# Changes to a minibinder against a YbaB/EbfC family protein

A phenylalanine in a loop was the lone aromatic residue of the target site, which otherwise ran along a strand and one face of a helix. The target was a YbaB/EbfC family nucleoid-associated protein from Glycomycetaceae, and the binder was an 89-residue minibinder. All structures and binding outcomes here were predicted by computation, and none came from an assay.

Target sequence: MSSEMDFKQQFQQQSRQVEEIAKSVEAEVSSDDSAVRVIVGAGGSIKDMELTHRAFQKSGAELGELIVDTLRKAERRVQEEMSSRMSEVFGRTISPDDLGRRPQDD

Starting binder: QSIPDLLRKAFLEQLKGNPDIDPDAPFDPDEAKIITKILKKVFKELNKKGLGSLSQDEKEEIIKKGVAQIIDALKESRKEKAAEEEEED

In the starting model, binder helix 1 lay against the target helix, with binder D5 and R8 forming salt bridges to target R72 and E65, respectively. The following binder loop made backbone hydrogen bonds to target G60 and A61. Binder helix 2 ran from the target's phenylalanine, F56, to its strand residues I46, D48 and M49. Each design was made from the best one so far, the incumbent, and compared with it.

## Design 1: K40E and L51V

Binder K40, in helix 2, formed a salt bridge with target D48, while binder loop residue L51 rested on target G44 and S45. The predicted effect of K40E with L51V was a decrease in binding. No reliable bound arrangement emerged. Glutamate facing an aspartate probably brought repulsion, although the shorter valine could also have contributed. The starting binder remained the incumbent.

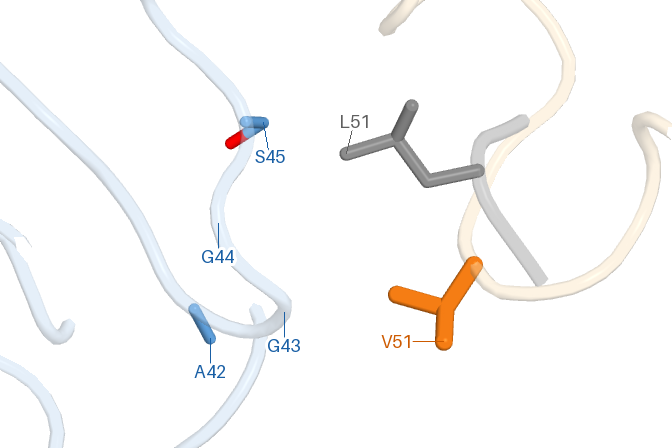
Binder L51V laid onto the earlier design's pose near target A42, G43, G44 and S45, with the old side chain gray, the new one orange and target residues blue. Throughout, dashed lines are the polar contacts of just the one model drawn; the description keeps to bonds found in a majority of the models.

## Design 2: P26K and I35T

Binder loop residue P26 only grazed target F56, K58 and S59, and I35 in binder helix 2 had no lasting contact. With P26K and I35T, the binder was predicted to hold the target more tightly than the incumbent did.

The new lysine lay against target Q57, and binder F27 gained a backbone hydrogen bond to target K58. Removing the proline ring may have let the two loops align better, but neither change was tested alone. Both were carried forward.

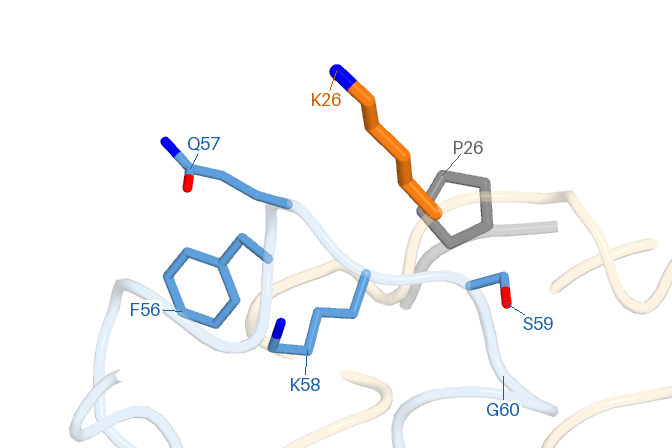
Binder P26K beside target F56, Q57, K58, S59 and G60.

## Design 3: L7I and D28Y

Binder L7, in helix 1, brushed target L71, and binder loop residue D28 brushed target F56. As a result of L7I and D28Y, predicted affinity fell sharply. The binder could no longer be placed with confidence. Branching near the helix backbone or added bulk in the loop might have been responsible, and the pair was dropped.

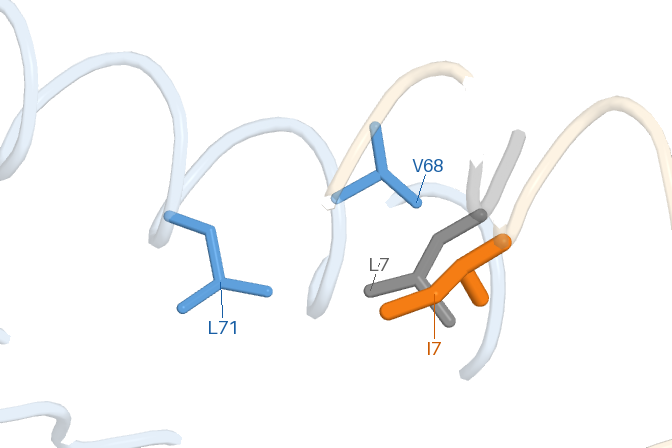
Binder L7I near target V68 and L71.

## Design 4: K40I

In the incumbent, binder K40 formed salt bridges with both D48 and E50 on the target strand. The computed effect of K40I was a large decrease in binding, and the change was discarded. No dependable complex was obtained. Isoleucine cannot pair with carboxylates, which suggested that the lysine's fit to this acidic patch helped anchor helix 2.

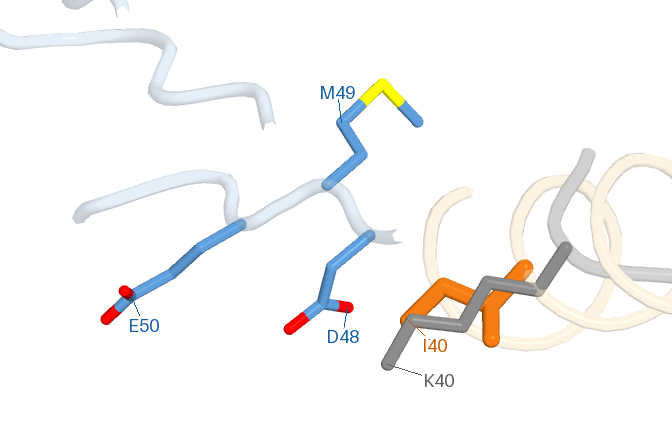
Binder K40I beside target D48, M49 and E50.

## Design 5: L7A

Binder L7, with its glancing contact to target L71, was now changed alone. The L7A binder was predicted to be far looser than the incumbent, so leucine stayed. The binding mode became uncertain. So light a contact did not explain the loss, though the leucine may have filled space that positioned helix 1.

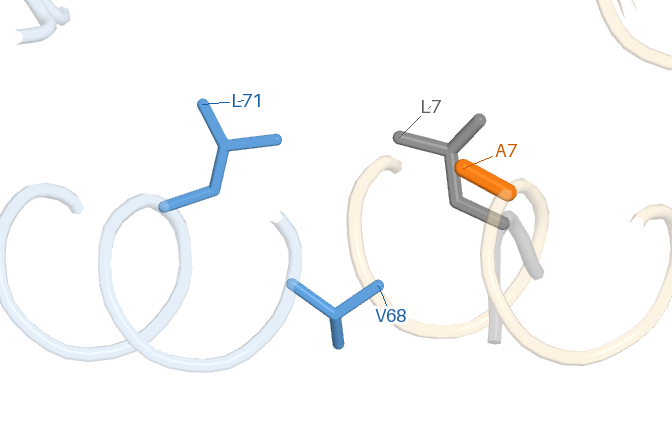
Binder L7A with target V68 and L71.

## Design 6: L39F

Binder L39, in helix 2, sat against target M49. As a result of L39F, modelled affinity decreased, and the incumbent stood. Phenylalanine kept that contact and also reached target I67. The rigid ring perhaps fitted between the target's strand and helix less comfortably than leucine, despite touching more of them.

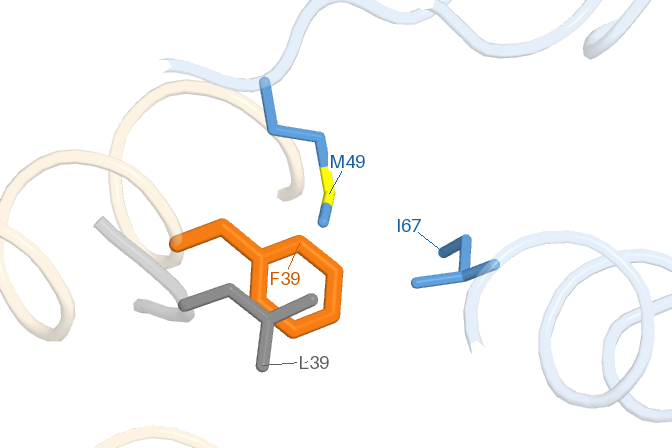
Binder L39F with target M49 and I67.

## Design 7: L7Y

The helix 1 leucine that skimmed target L71 was exchanged for a larger, aromatic residue. The prediction for L7Y was a steep drop in binding. The model settled on no convincing pose, and the change was rejected. With alanine also disfavored, the position seemed to need leucine's particular size and shape.

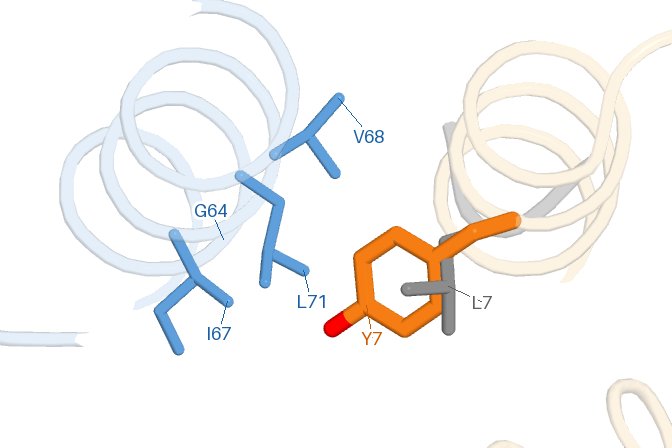
Binder L7Y laid onto the earlier design's pose near target G64, I67, V68 and L71.

## Design 8: P29E

Binder P29, at the start of helix 2, leaned on target F56. Evaluation of P29E gave a binder predicted to be far tighter than the incumbent.

Glutamate still lay against target F56, and binder F11, in helix 1, gained contact with target G64. No new salt bridge to the target appeared. Glutamate suits the first turn of a helix and constrains the backbone less than proline, so it may have let the binder seat better. This design became the incumbent.

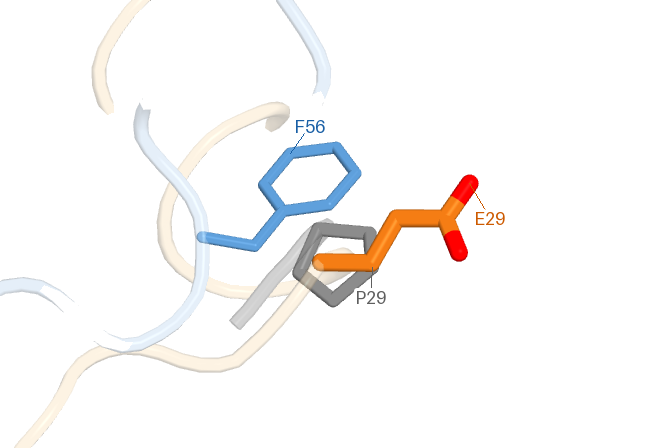
Binder P29E beside target F56.

## Design 9: P23I and L51F

Binder loop residue P23 made backbone hydrogen bonds with target G60 and A61, while binder L51 covered target G44 and S45. As a result of P23I and L51F, expected affinity decreased greatly, and neither was kept.

Isoleucine preserved the hydrogen bonds and added packing against target A61. The phenylalanine shifted to target A22, A42 and G43, and binder F11 lost target G64. The bulkier residues may have displaced the binder, but their effects could not be separated.

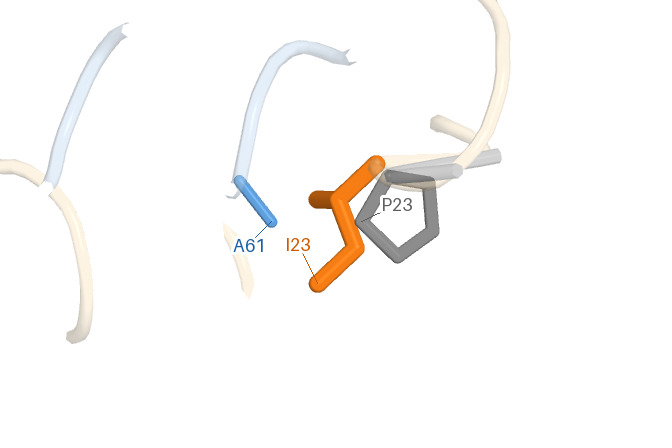
Binder P23I beside target A61.

## Design 10: I3E and L39H

Binder I3, in helix 1, packed against target I46, and binder L39 against target M49. The computed effect of I3E with L39H was a large loss of binding, leaving the incumbent in place. No trustworthy pose remained. Both changes put polar groups against hydrophobic strand residues, where burying either would probably have been costly.

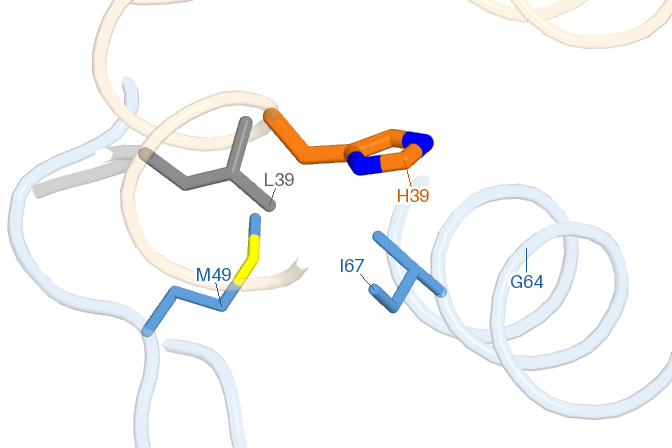
Binder L39H near target M49, G64 and I67.

## Design 11: F11W

Binder F11 lay over G64 and V68 on the target helix. The F11W binder was predicted to be about as tight as the incumbent, which was retained.

Tryptophan touched target G60 and G64 and hydrogen-bonded to the G60 backbone. It no longer packed against target V68, which binder L7 now contacted. The gains and losses apparently balanced.

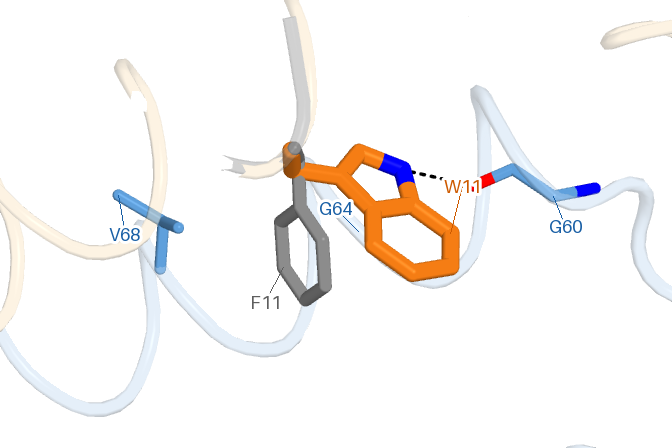
Binder F11W with target G60, G64 and V68.

## Design 12: R8V

Binder R8, in helix 1, paired with target E65 and lay across target V68, close to the like charge of target R72. As a result of R8V, predicted affinity dropped steeply, so arginine stayed. The variant had no well-defined placement. The salt bridge and long side chain probably outweighed any repulsion, and valine supplied neither.

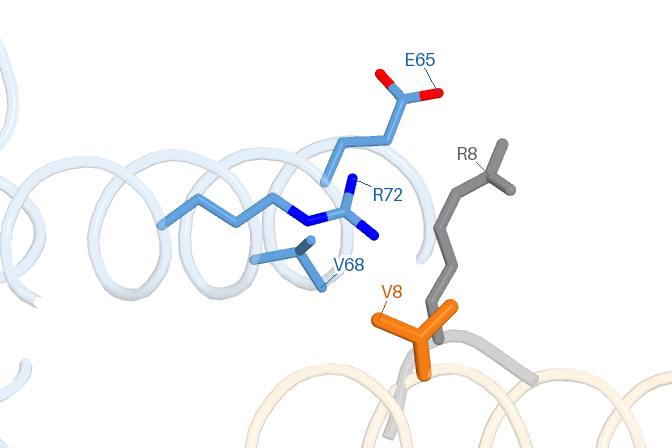
Binder R8V near target E65, V68 and R72.

## Design 13: P23G

Binder P23 engaged target G60 and A61 through its backbone. The modelled effect of P23G was a decrease in binding, and proline was kept. Glycine maintained those hydrogen bonds and added one to target S59, so the contacts did not account for the result. A more flexible loop may have been costlier to order.

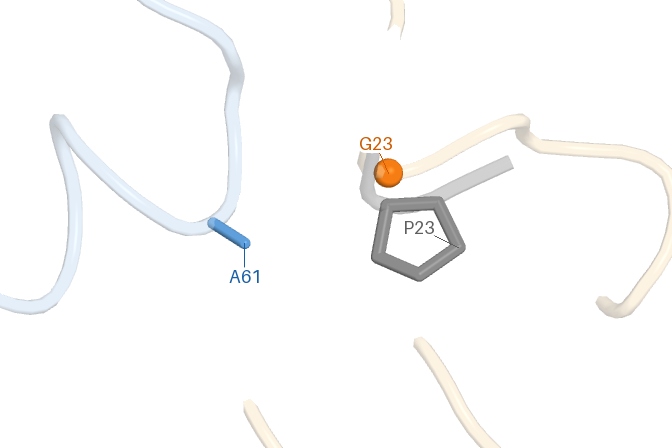
Binder P23G beside target A61.

## Design 14: F27V

Binder loop residue F27 made backbone hydrogen bonds with target Q57 and K58 and packed against target G60 and L63. With F27V, the binder was predicted to be tighter than the incumbent.

Valine retained the hydrogen bonds and the contact with target L63 but left target G60, while binder L7 gained packing against target V68. The smaller side chain may have eased crowding, and valine also suits an extended backbone. F27V was carried forward.

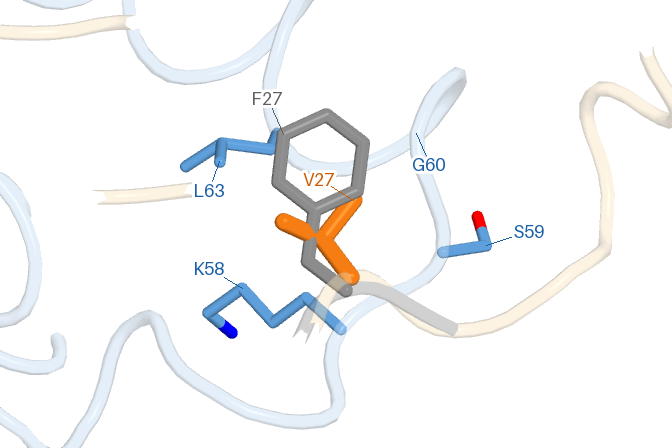
Binder F27V with target K58, S59, G60 and L63.

## Design 15: L12R

Binder L12, in helix 1, had no persistent contact with the target. After L12R, predicted affinity held roughly level, and the change was not adopted. The new arginine formed a salt bridge with target E65, and binder R8 gained one with target D69. These added pairs perhaps only repaid the cost of displacing water.

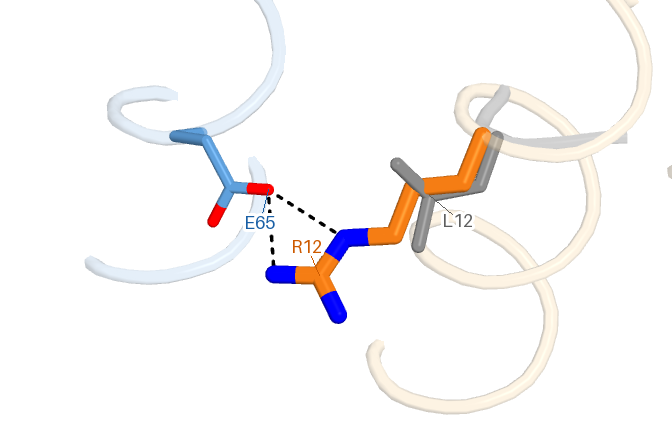
Binder L12R beside target E65.

## Design 16: P4Q and K26R

Binder P4, in helix 1, rested on target L71 and R72, and binder loop residue K26 on target Q57. The prediction for P4Q with K26R was reduced binding, and both were dropped.

Both new residues kept those contacts. Glutamine added a hydrogen bond to the backbone of target L71, and arginine added one to that of target Q57 while reaching target K58. However, binder F11 lost target V68, and binder K40 lost its bridge to target E50. One or both changes may have drawn the binder away from more valuable interactions.

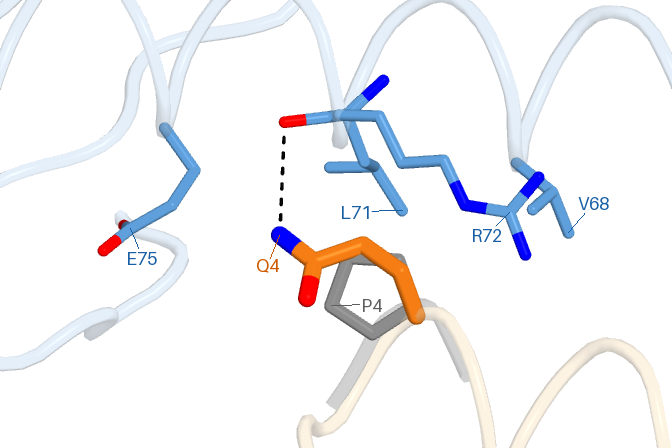
Binder P4Q near target V68, L71, R72 and E75.

## Design 17: F11W and D30E

Binder F11 still covered target G64 and V68, whereas D30 in binder helix 2 made no regular contact. The binder carrying F11W and D30E was computed to be about as tight as the incumbent and did not replace it. This time tryptophan only grazed target G60, and the glutamate found no stable partner. The contacts did not explain why the lost packing cost so little.

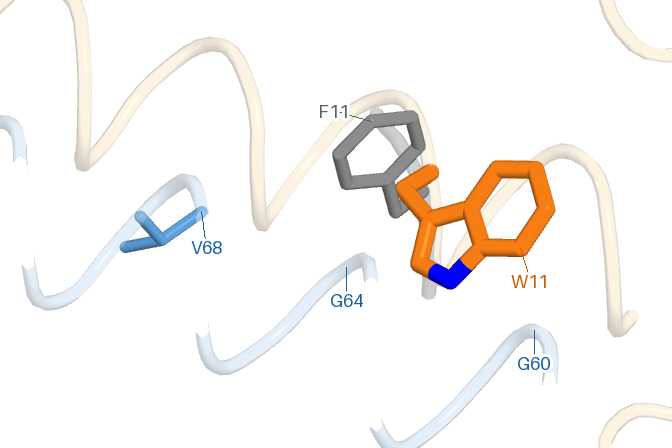
Binder F11W near target G60, G64 and V68.

## Design 18: L15I and E76A

Neither L15 in binder helix 1 nor E76 in binder helix 3 touched the target consistently. With L15I and E76A, expected affinity stayed about the same, as did the new residues' lack of contact. Their place outside the interface probably explained the tolerance. The incumbent was unchanged.

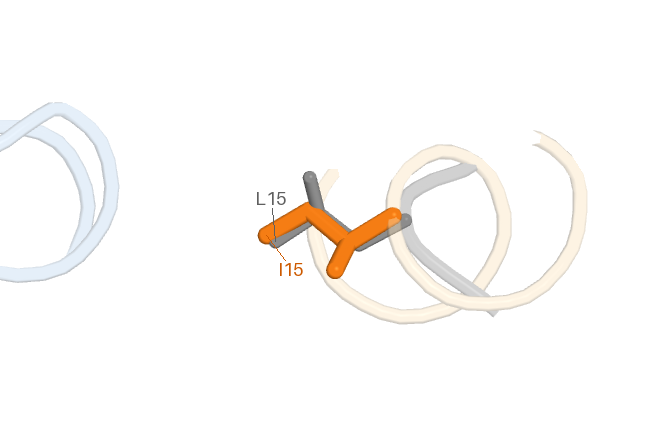
Binder L15I, with no target residue close enough to be drawn.

## Design 19: K40R

Binder K40 bridged target D48 and E50, and arginine preserved its positive charge. The predicted effect of K40R was a large decrease in binding, so lysine stayed.

Arginine kept the bridge to target D48 and hydrogen-bonded to the backbone of target M49, but no longer paired with target E50. Binder F11 also lost target G64 and V68. Alongside the glutamate and isoleucine variants, this suggested that lysine's geometry mattered as well as its charge.

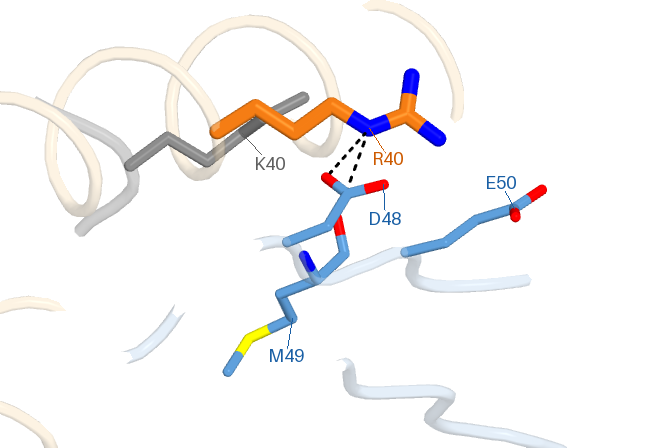
Binder K40R beside target D48, M49 and E50.

## The final binder

Design 14 was the best overall, carrying P26K, F27V, P29E and I35T. It was predicted to bind far better than the starting binder, with a confidently modelled interface.

Final sequence: QSIPDLLRKAFLEQLKGNPDIDPDAKVDEDEAKITTKILKKVFKELNKKGLGSLSQDEKEEIIKKGVAQIIDALKESRKEKAAEEEEED

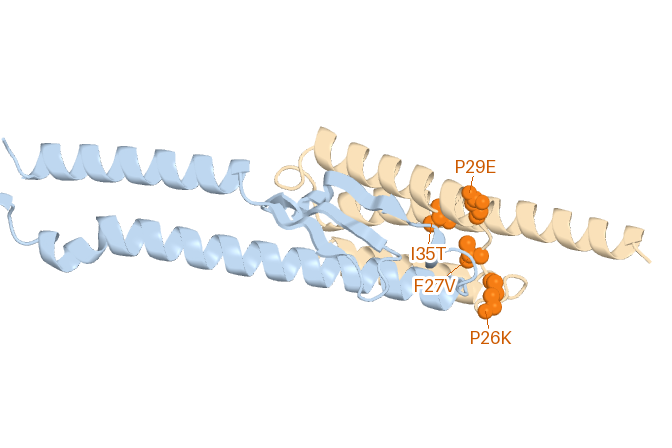
The whole final complex, with the target pale blue, the binder pale orange and side chains that differ from the start as orange spheres.

## What the predictions favored

Along the target strand, the predictions favored hydrophobic binder residues I3, L39 and F43 over target I46 and M49, with lysine at binder position 40 pairing with target D48 and E50. Binder N47 bonded to the strand's backbone, and binder L51 covered target G44 and S45.

Against the target helix, they favored leucine at binder position 7 and arginine at position 8, both touching target V68, with the arginine also bridging to target E65. Binder position 11 accepted phenylalanine or tryptophan, while binder P4 and D5 met target R72.

At the target loop and the start of its helix, they favored backbone hydrogen bonding, with proline at binder position 23 and a compact valine at 27. Glutamate was strongly preferred to proline at binder position 29, beside target F56.

The predictions argued against replacing binder L7, R8 or K40, even with arginine in the last case, and against phenylalanine at position 39 or glycine at 23. Polar residues at binder positions 3 and 39, and larger ones at 23 and 51, were disfavored as pairs. Extra hydrogen bonds and salt bridges were no guarantee of better predicted binding, especially when existing contacts were lost.